A phenylalanine on a helix of the target marks this site on acetoacetate metabolism regulatory protein AtoC, from Euryarchaeota. The site also takes in a loop running lysine, proline, phenylalanine, lysine, and an 82-residue minibinder meets it with its second and third helices.

Target sequence: MVKVLIAEDYLELLDFYKISLGYELLLAKDGDEALEMYIKHKPDIVLMDLKLPKKDGIEVTKEILKIDPDARIVAITAYGYLGPKALEVGAKDVIRKPFKISELNDLISKYAKKQN

Starting binder: NPLTPGEKRRIAERIAPLAERFVDRRVRRGEPLDPMELLFETFFAFVREMAREGVRFTPQQNAVVWDLAYDAVQAELARVAQ

Folding the sequences together gives this model.
């Protein structure tokens, strides 16, 4: 089963992910928690909201990639100007809010680490 | 159980007036048209209507309903942008 780390501080969206996504979910509410969960659990993909409390998602993306250069990180943002910055630091792709869950599932399928 | 095409169409027909009502209300009040807030309001209003009718959705069905609510909200935002 694909293990997905989602970094998102909007609690209603986290709750919606729990009832609508069929993956093993790790849910982080800020950048520090996201980094800690990545290190501990080594998820197959990270969905990274770029506007997080404490440590912004671009900085967390950079830190994760320093620790694991093979990390698969897809950025999520309502702000178009942040997308290019996320790609520059190594995110695999960007999705804009609002989005369809079908679009999110397609990105997970495309970028998540494959099981051997 | 996956939703059939007919079930999706009937759900979309019930969601559309909710999306229209929430968008029109914000326009009348001069409030921001935040697409994520409108999507949450529309989705959960529909789910609440279904719960009152004794209908509950599986997680897979919730994902489809969310995408239908997304389409309804986008259509209403496009309508009021003209």
């Amino acid at each position: 089963m694909v293990k997905v780390l989602i970094a998102e501080d909007y609690l209603e969206l986290l709750d919606f992910y729990k009832i609508s996504l069929g993956y093993e979910l790790l849910l982080a509410k800020d950048g520090d928690e996201a980094l800690e969960m990545y290190i501990k659990h080594k998820p197959d993909i990270v969905l990274m909201d770029l506007k997080l409390p404490k440590k912004d998602g671009i900085e967390v993306t950079k830190e994760i990639l320093k620790i694991d250069p093979d990390a698969r990180i897809v950025a999520i943002t309502a702000y178009g100007y942040l997308g290019p910055k996320a790609l520059e630091v190594g995110a695999k792709d960007v999705i804009r809010k609002p989005f369809k869950i079908s679009e999110l599932n397609d990105l997970i399928s495309k970028y998540a680490k494959k099981q051997n | 159980n996956p939703l059939t095409p007919g079930e999706k169409r009937r759900i979309a027909e019930r969601i559309a007036p909710l999306a229209e009502r929430f968008v029109d209300r914000r326009v009348r009040r001069g409030e921001p048209l935040d697409p994520m807030e409108l999507l949450f309001e529309t989705f959960f209003a529909f789910v609440r209507e279904m719960a009152r009718e004794g209908v509950r959705f599986t997680p897979q069905q919730n994902a489809v309903v969310w995408d239908l609510a997304y389409d309804a909200v986008q259509a209403e935002l496009a309508r009021v942008a003209q």

Binding has not been measured; every structure and outcome here is computed. Each mutant is built on and compared with the reference, the best design so far. The residues discussed from 35 to 74 are the binder's, and all others are the target's.

Binder Leu39, in helix 2, grazes the target's Pro98 and Phe99. What does Leu39Val do?

Prediction: The mutant is inferior by the score. Val39 only brushes Pro98, while binder Met36 picks up Phe99. The shorter, beta-branched valine may fill the space less well or suit the helix less.

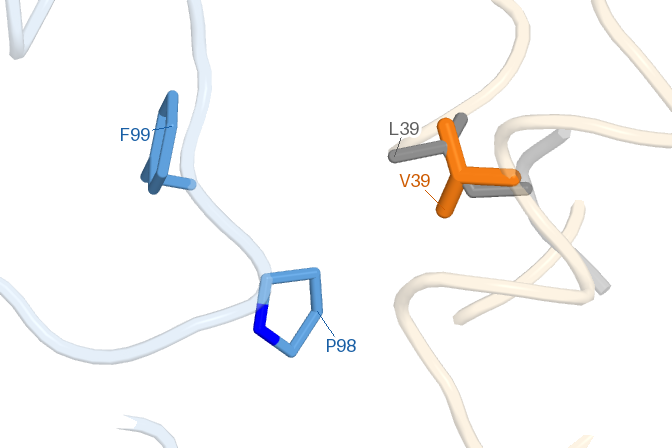
Leu39Val beside target Pro98 and Phe99, with the old side chain gray, the new one orange and target residues blue. Only one of the repeated predictions is pictured each time, with dashes for its possible hydrogen bonds; the text counts only contacts that most of the models share.

In helix 3, binder Trp66 lies against target Phe16 and Ile101 and hydrogen-bonds to the Phe99 backbone. How does Trp66Val fare?

Prediction: By the score, it is far inferior. Valine keeps both packing partners but loses the hydrogen bond. With the surrounding residues unchanged, that bond or the ring's bulk probably matters.

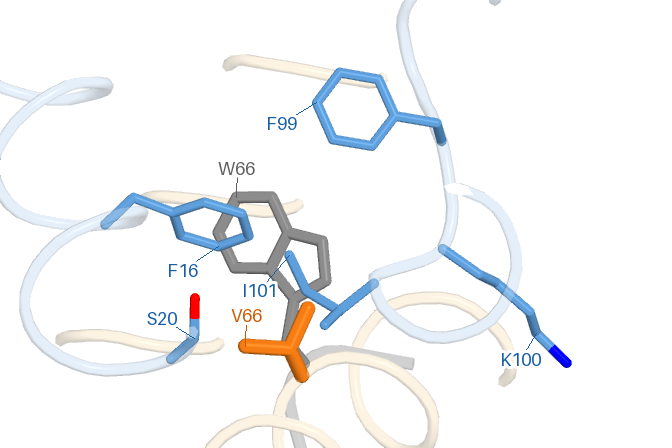
Trp66Val with target Phe16, Phe99 and Ile101.

Binder Asp71, in helix 3, forms a salt bridge with target Lys100. What follows from Asp71Leu?

Prediction: This replacement is inferior by the score. Leucine finds no lasting target contact, suggesting that the charge pair is useful.

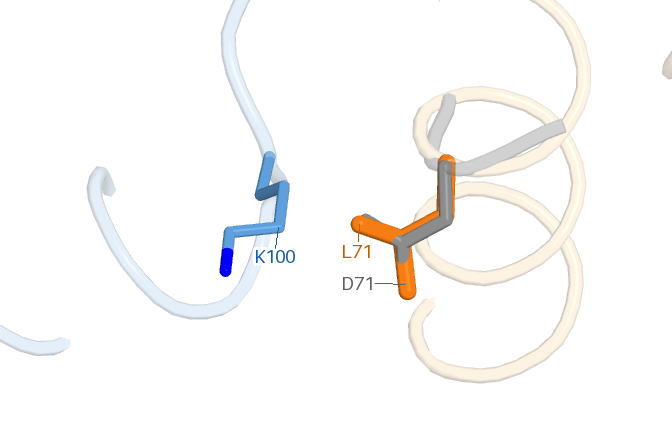
Asp71Leu near target Lys100.

Binder Asp67, a turn earlier, touches target Lys100 and hydrogen-bonds to the backbone of Ile101 and Ser102 and to the Ser102 side chain. What about Asp67Glu?

Prediction: The mutant is far inferior by the score. Glutamate makes the same contacts, so they do not explain the result. Its extra carbon may make those bonds possible only with strain.

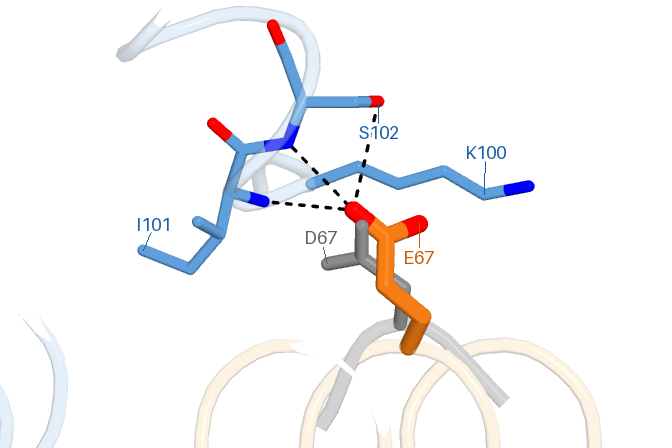
Asp67Glu with target Lys100, Ile101 and Ser102.

What does the same lengthening, Asp71Glu, do where the binder pairs with target Lys100?

Prediction: The score is essentially unchanged, and Asp71 stays. The salt bridge survives, so charge seems to count for more than length beside a flexible lysine.

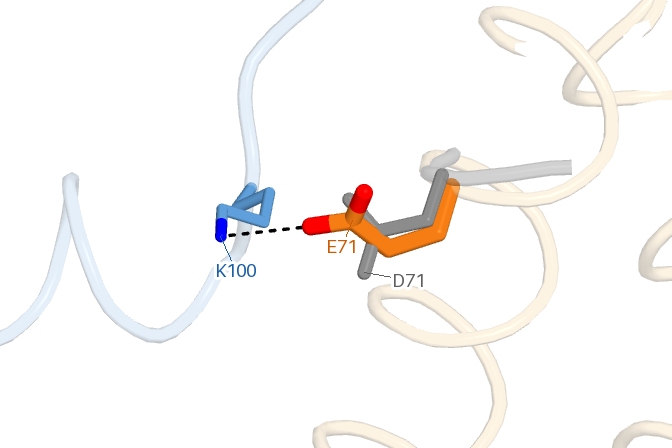
Asp71Glu beside target Lys100.

Binder Phe40, in helix 2, rests on target Tyr10, Glu12 and Leu13. How does Phe40Leu compare?

Prediction: Superior by the score, it becomes the reference. Leucine keeps the same partners. Elsewhere, binder Glu37 reaches Tyr10, Met36 trades Leu13 for Phe99, and Asp67 loses its bond to the Ser102 backbone. The smaller side chain may let helix 2 settle more comfortably.

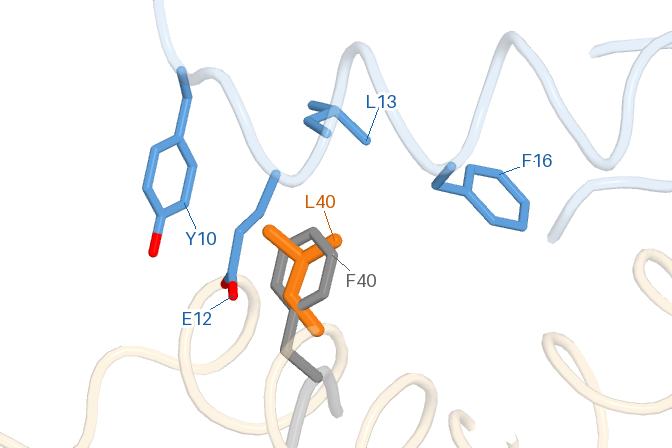
Phe40Leu among target Tyr10, Glu12, Leu13 and Phe16.

Binder Pro35, early in helix 2, sits against target Pro98. What happens with Pro35Gly?

Prediction: It is about level with the reference and is not kept. Glycine hardly reaches Pro98, so this contact appears to contribute little.

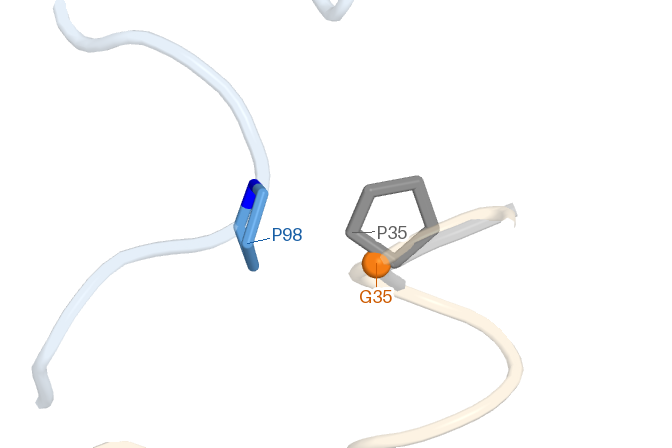
Pro35Gly next to target Pro98.

Binder Met36 lies along the target loop at Lys97, Pro98 and Phe99. Where does Met36Leu rank?

Prediction: The two score about alike, and methionine stays. Leucine exchanges Phe99 for Tyr10, while binder Glu37 loses Tyr10. The gains and losses may cancel.

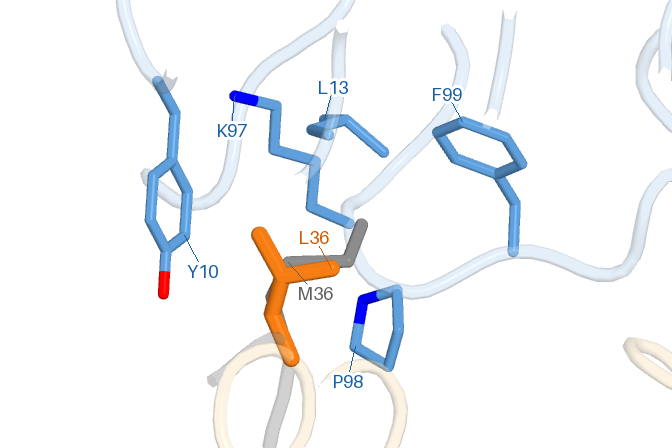
Met36Leu with target Tyr10, Lys97, Pro98 and Phe99.

Binder Ala63, in helix 3, touches target Ile101. What comes of removing its methyl group with Ala63Gly?

Prediction: The mutant is superior by the score and is carried forward. Gly63 only skims Ser20 and Ile101, so contacts offer no clear explanation. Glycine usually costs helix stability, but here it may permit a closer approach.

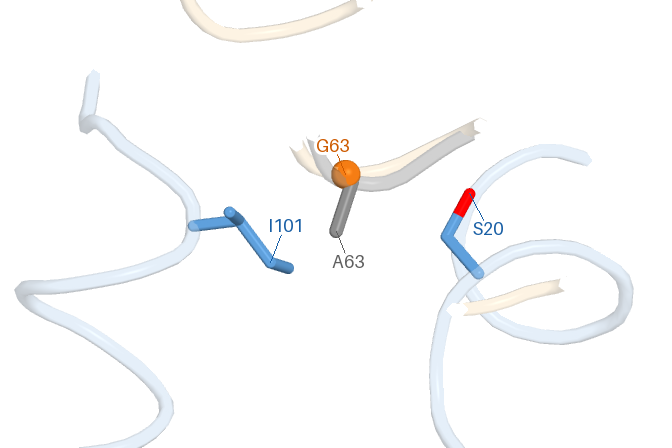
Ala63Gly near target Ser20 and Ile101.

Binder Pro35 touches target Pro98, Asp67 bonds to the Ile101 backbone, Tyr70 covers Pro98 through Lys100, and Asp71 pairs with Lys100. What do Pro35Met, Asp67Thr, Tyr70Trp and Asp71Tyr do together?

Prediction: The combination is far inferior by the score. Met35 and Trp70 retain their partners, but Thr67 has no stable contact and Tyr71 cannot form the salt bridge. Losing both acids is a plausible cause, though no replacement is isolated.

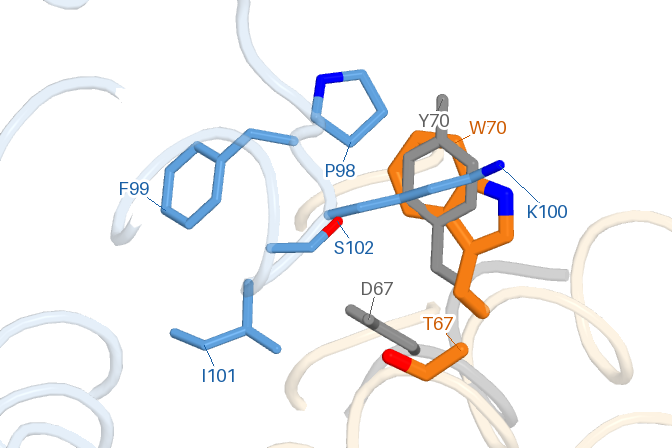
Tyr70Trp and Asp67Thr along target Pro98 through Ser102.

Binder Phe44, in helix 2, spreads across target Glu12, Asp15, Phe16 and Ile19. How does Phe44Arg suit this partly acidic, partly nonpolar patch?

Prediction: By the score, arginine is inferior. It forms a salt bridge with Glu12 but leaves the other partners. The charge pair apparently cannot make up for the ring's broad packing.

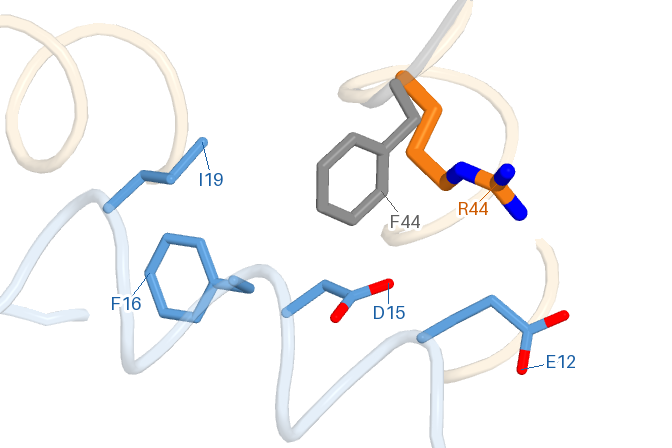
Phe44Arg facing target Glu12, Asp15, Phe16 and Ile19.

In helix 3, binder Asn62 touches target Ile19 and Ser20 and bonds to the Ile19 backbone, while Asp67 bonds to that of Ile101. Binder Pro35 and, faintly, Gln74 meet Pro98. What results from Pro35Ile, Asn62Tyr, Asp67Gln and Gln74Thr?

Prediction: This mutant is far inferior by the score. Much of the packing remains, but both backbone bonds disappear, as does the salt bridge from binder Asp71. These polar losses probably matter, although their shares cannot be separated.

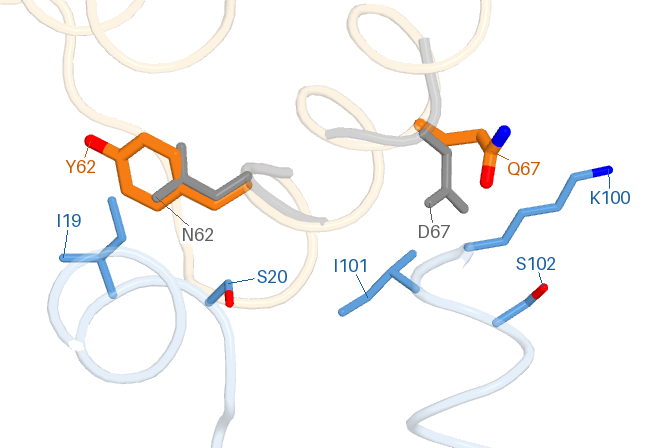
Asn62Tyr and Asp67Gln with target Ile19, Ser20, Lys100 and Ile101.

Binder Pro59, early in helix 3, rests on target Ser20. What does Pro59Arg change?

Prediction: The score hardly moves, and proline stays. Arginine adds contact with Ile19 and a hydrogen bond to the Leu21 backbone, perhaps offset by the cost of ordering a long side chain.

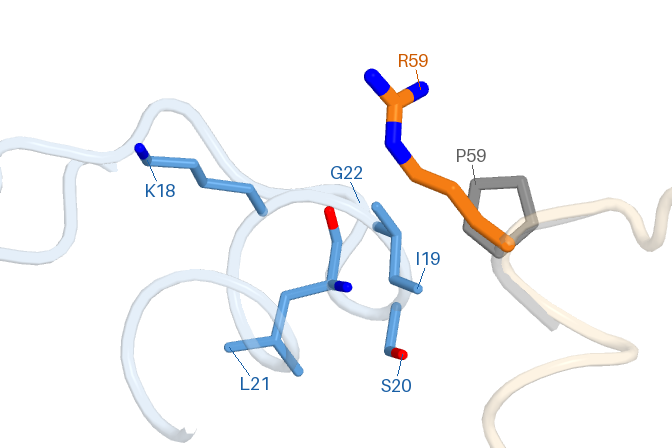
Pro59Arg beside target Ile19, Ser20 and Leu21.

And if Pro59Gln puts a neutral amide at that same contact with target Ser20?

Prediction: It roughly ties with the reference and is not kept. Glutamine touches Ile19 and Ser20 and bonds to the backbone of Lys18 and Leu21. Such bonds may merely replace ones made with water.

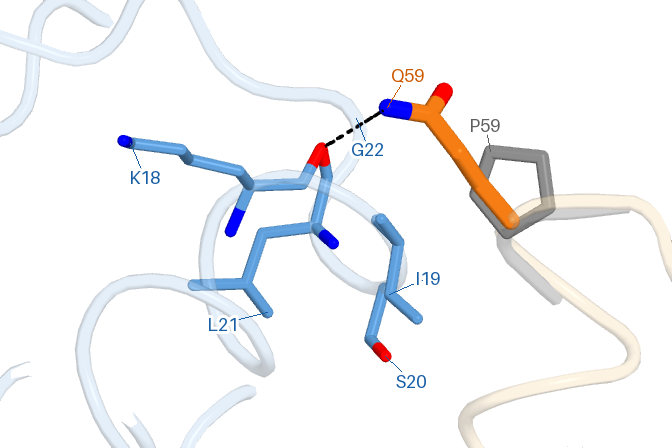
Pro59Gln beside target Lys18 through Gly22.

How does Phe44Asn fare, with a small amide replacing the binder ring that covers target Glu12, Asp15, Phe16 and Ile19?

Prediction: Asparagine is inferior by the score. It keeps only a faint contact with Glu12. As with arginine, uncovering Phe16 and Ile19 is the likely cost.

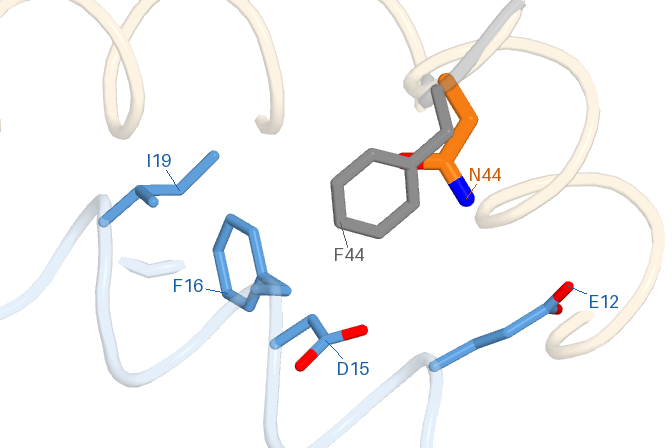
Phe44Asn facing target Glu12, Asp15, Phe16 and Ile19.

Binder Trp66 now touches target Phe16, Lys100 and Ile101 and bonds to the Phe99 backbone. Tyr70 covers Pro98 through Lys100, while Pro35 and, lightly, Gln74 meet Pro98. What is the joint effect of Pro35Gly, Trp66Gly, Tyr70His and Gln74Met?

Prediction: The mutant is superior by the score and becomes the reference. Gly66 loses the hydrogen bond and only grazes Phe16, but binder Met36, Leu39 and Leu40 all gain contact with that ring. His70 keeps the loop contacts, and Gly35 and Met74 brush Pro98. Removing the side chain at 66 may let helix 2 close around Phe16 more fully than valine allows, but no single replacement can take the credit.

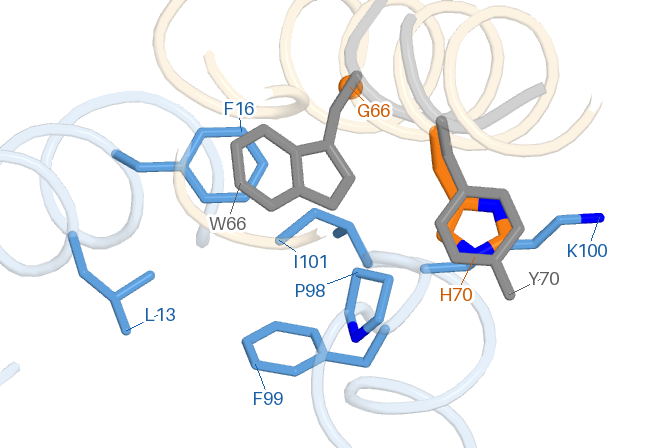
Tyr70His and Trp66Gly with target Phe16, Pro98, Phe99 and Lys100.

This mutant is the best overall, far superior to the start by the score, and its interface is predicted with confidence. It carries Pro35Gly, Phe40Leu, Ala63Gly, Trp66Gly, Tyr70His and Gln74Met.

Final binder: NPLTPGEKRRIAERIAPLAERFVDRRVRRGEPLDGMELLLETFFAFVREMAREGVRFTPQQNGVVGDLAHDAVMAELARVAQ

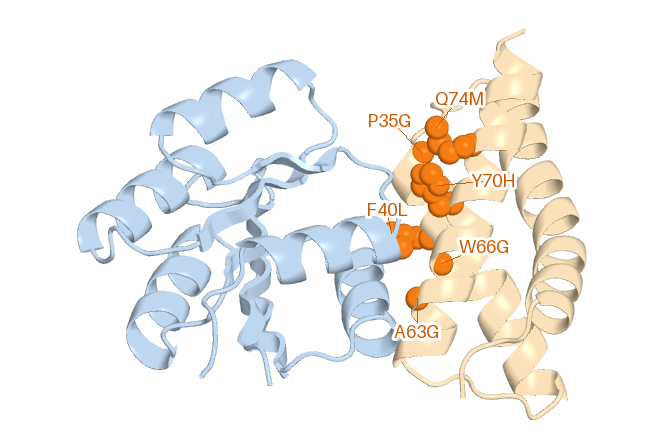
The final complex, with the target pale blue, the binder pale orange and side chains that differ from the start as orange spheres.

The predictions favor a nonpolar face on binder helix 2 around target Phe16: methionine or leucine at 36, leucine at 39 and 40, and phenylalanine at 44 and at the untested 43. On helix 3, they favor aspartate at 67 for the target backbone at Ile101 and Ser102, and either acid at 71 for Lys100. The best design also keeps Asn62 bonded to the target's Ile19 backbone and a ring at 70 over the loop. Glycine suits binder position 63, while 35 and 59 appear tolerant.

The changes to avoid in the binder are valine at 39, a polar residue at 44, loss of the charge at 71, and even a conservative replacement of Asp67. Shrinking Trp66 depends on context: glycine is favored together with its accompanying replacements, whereas valine alone is strongly disfavored.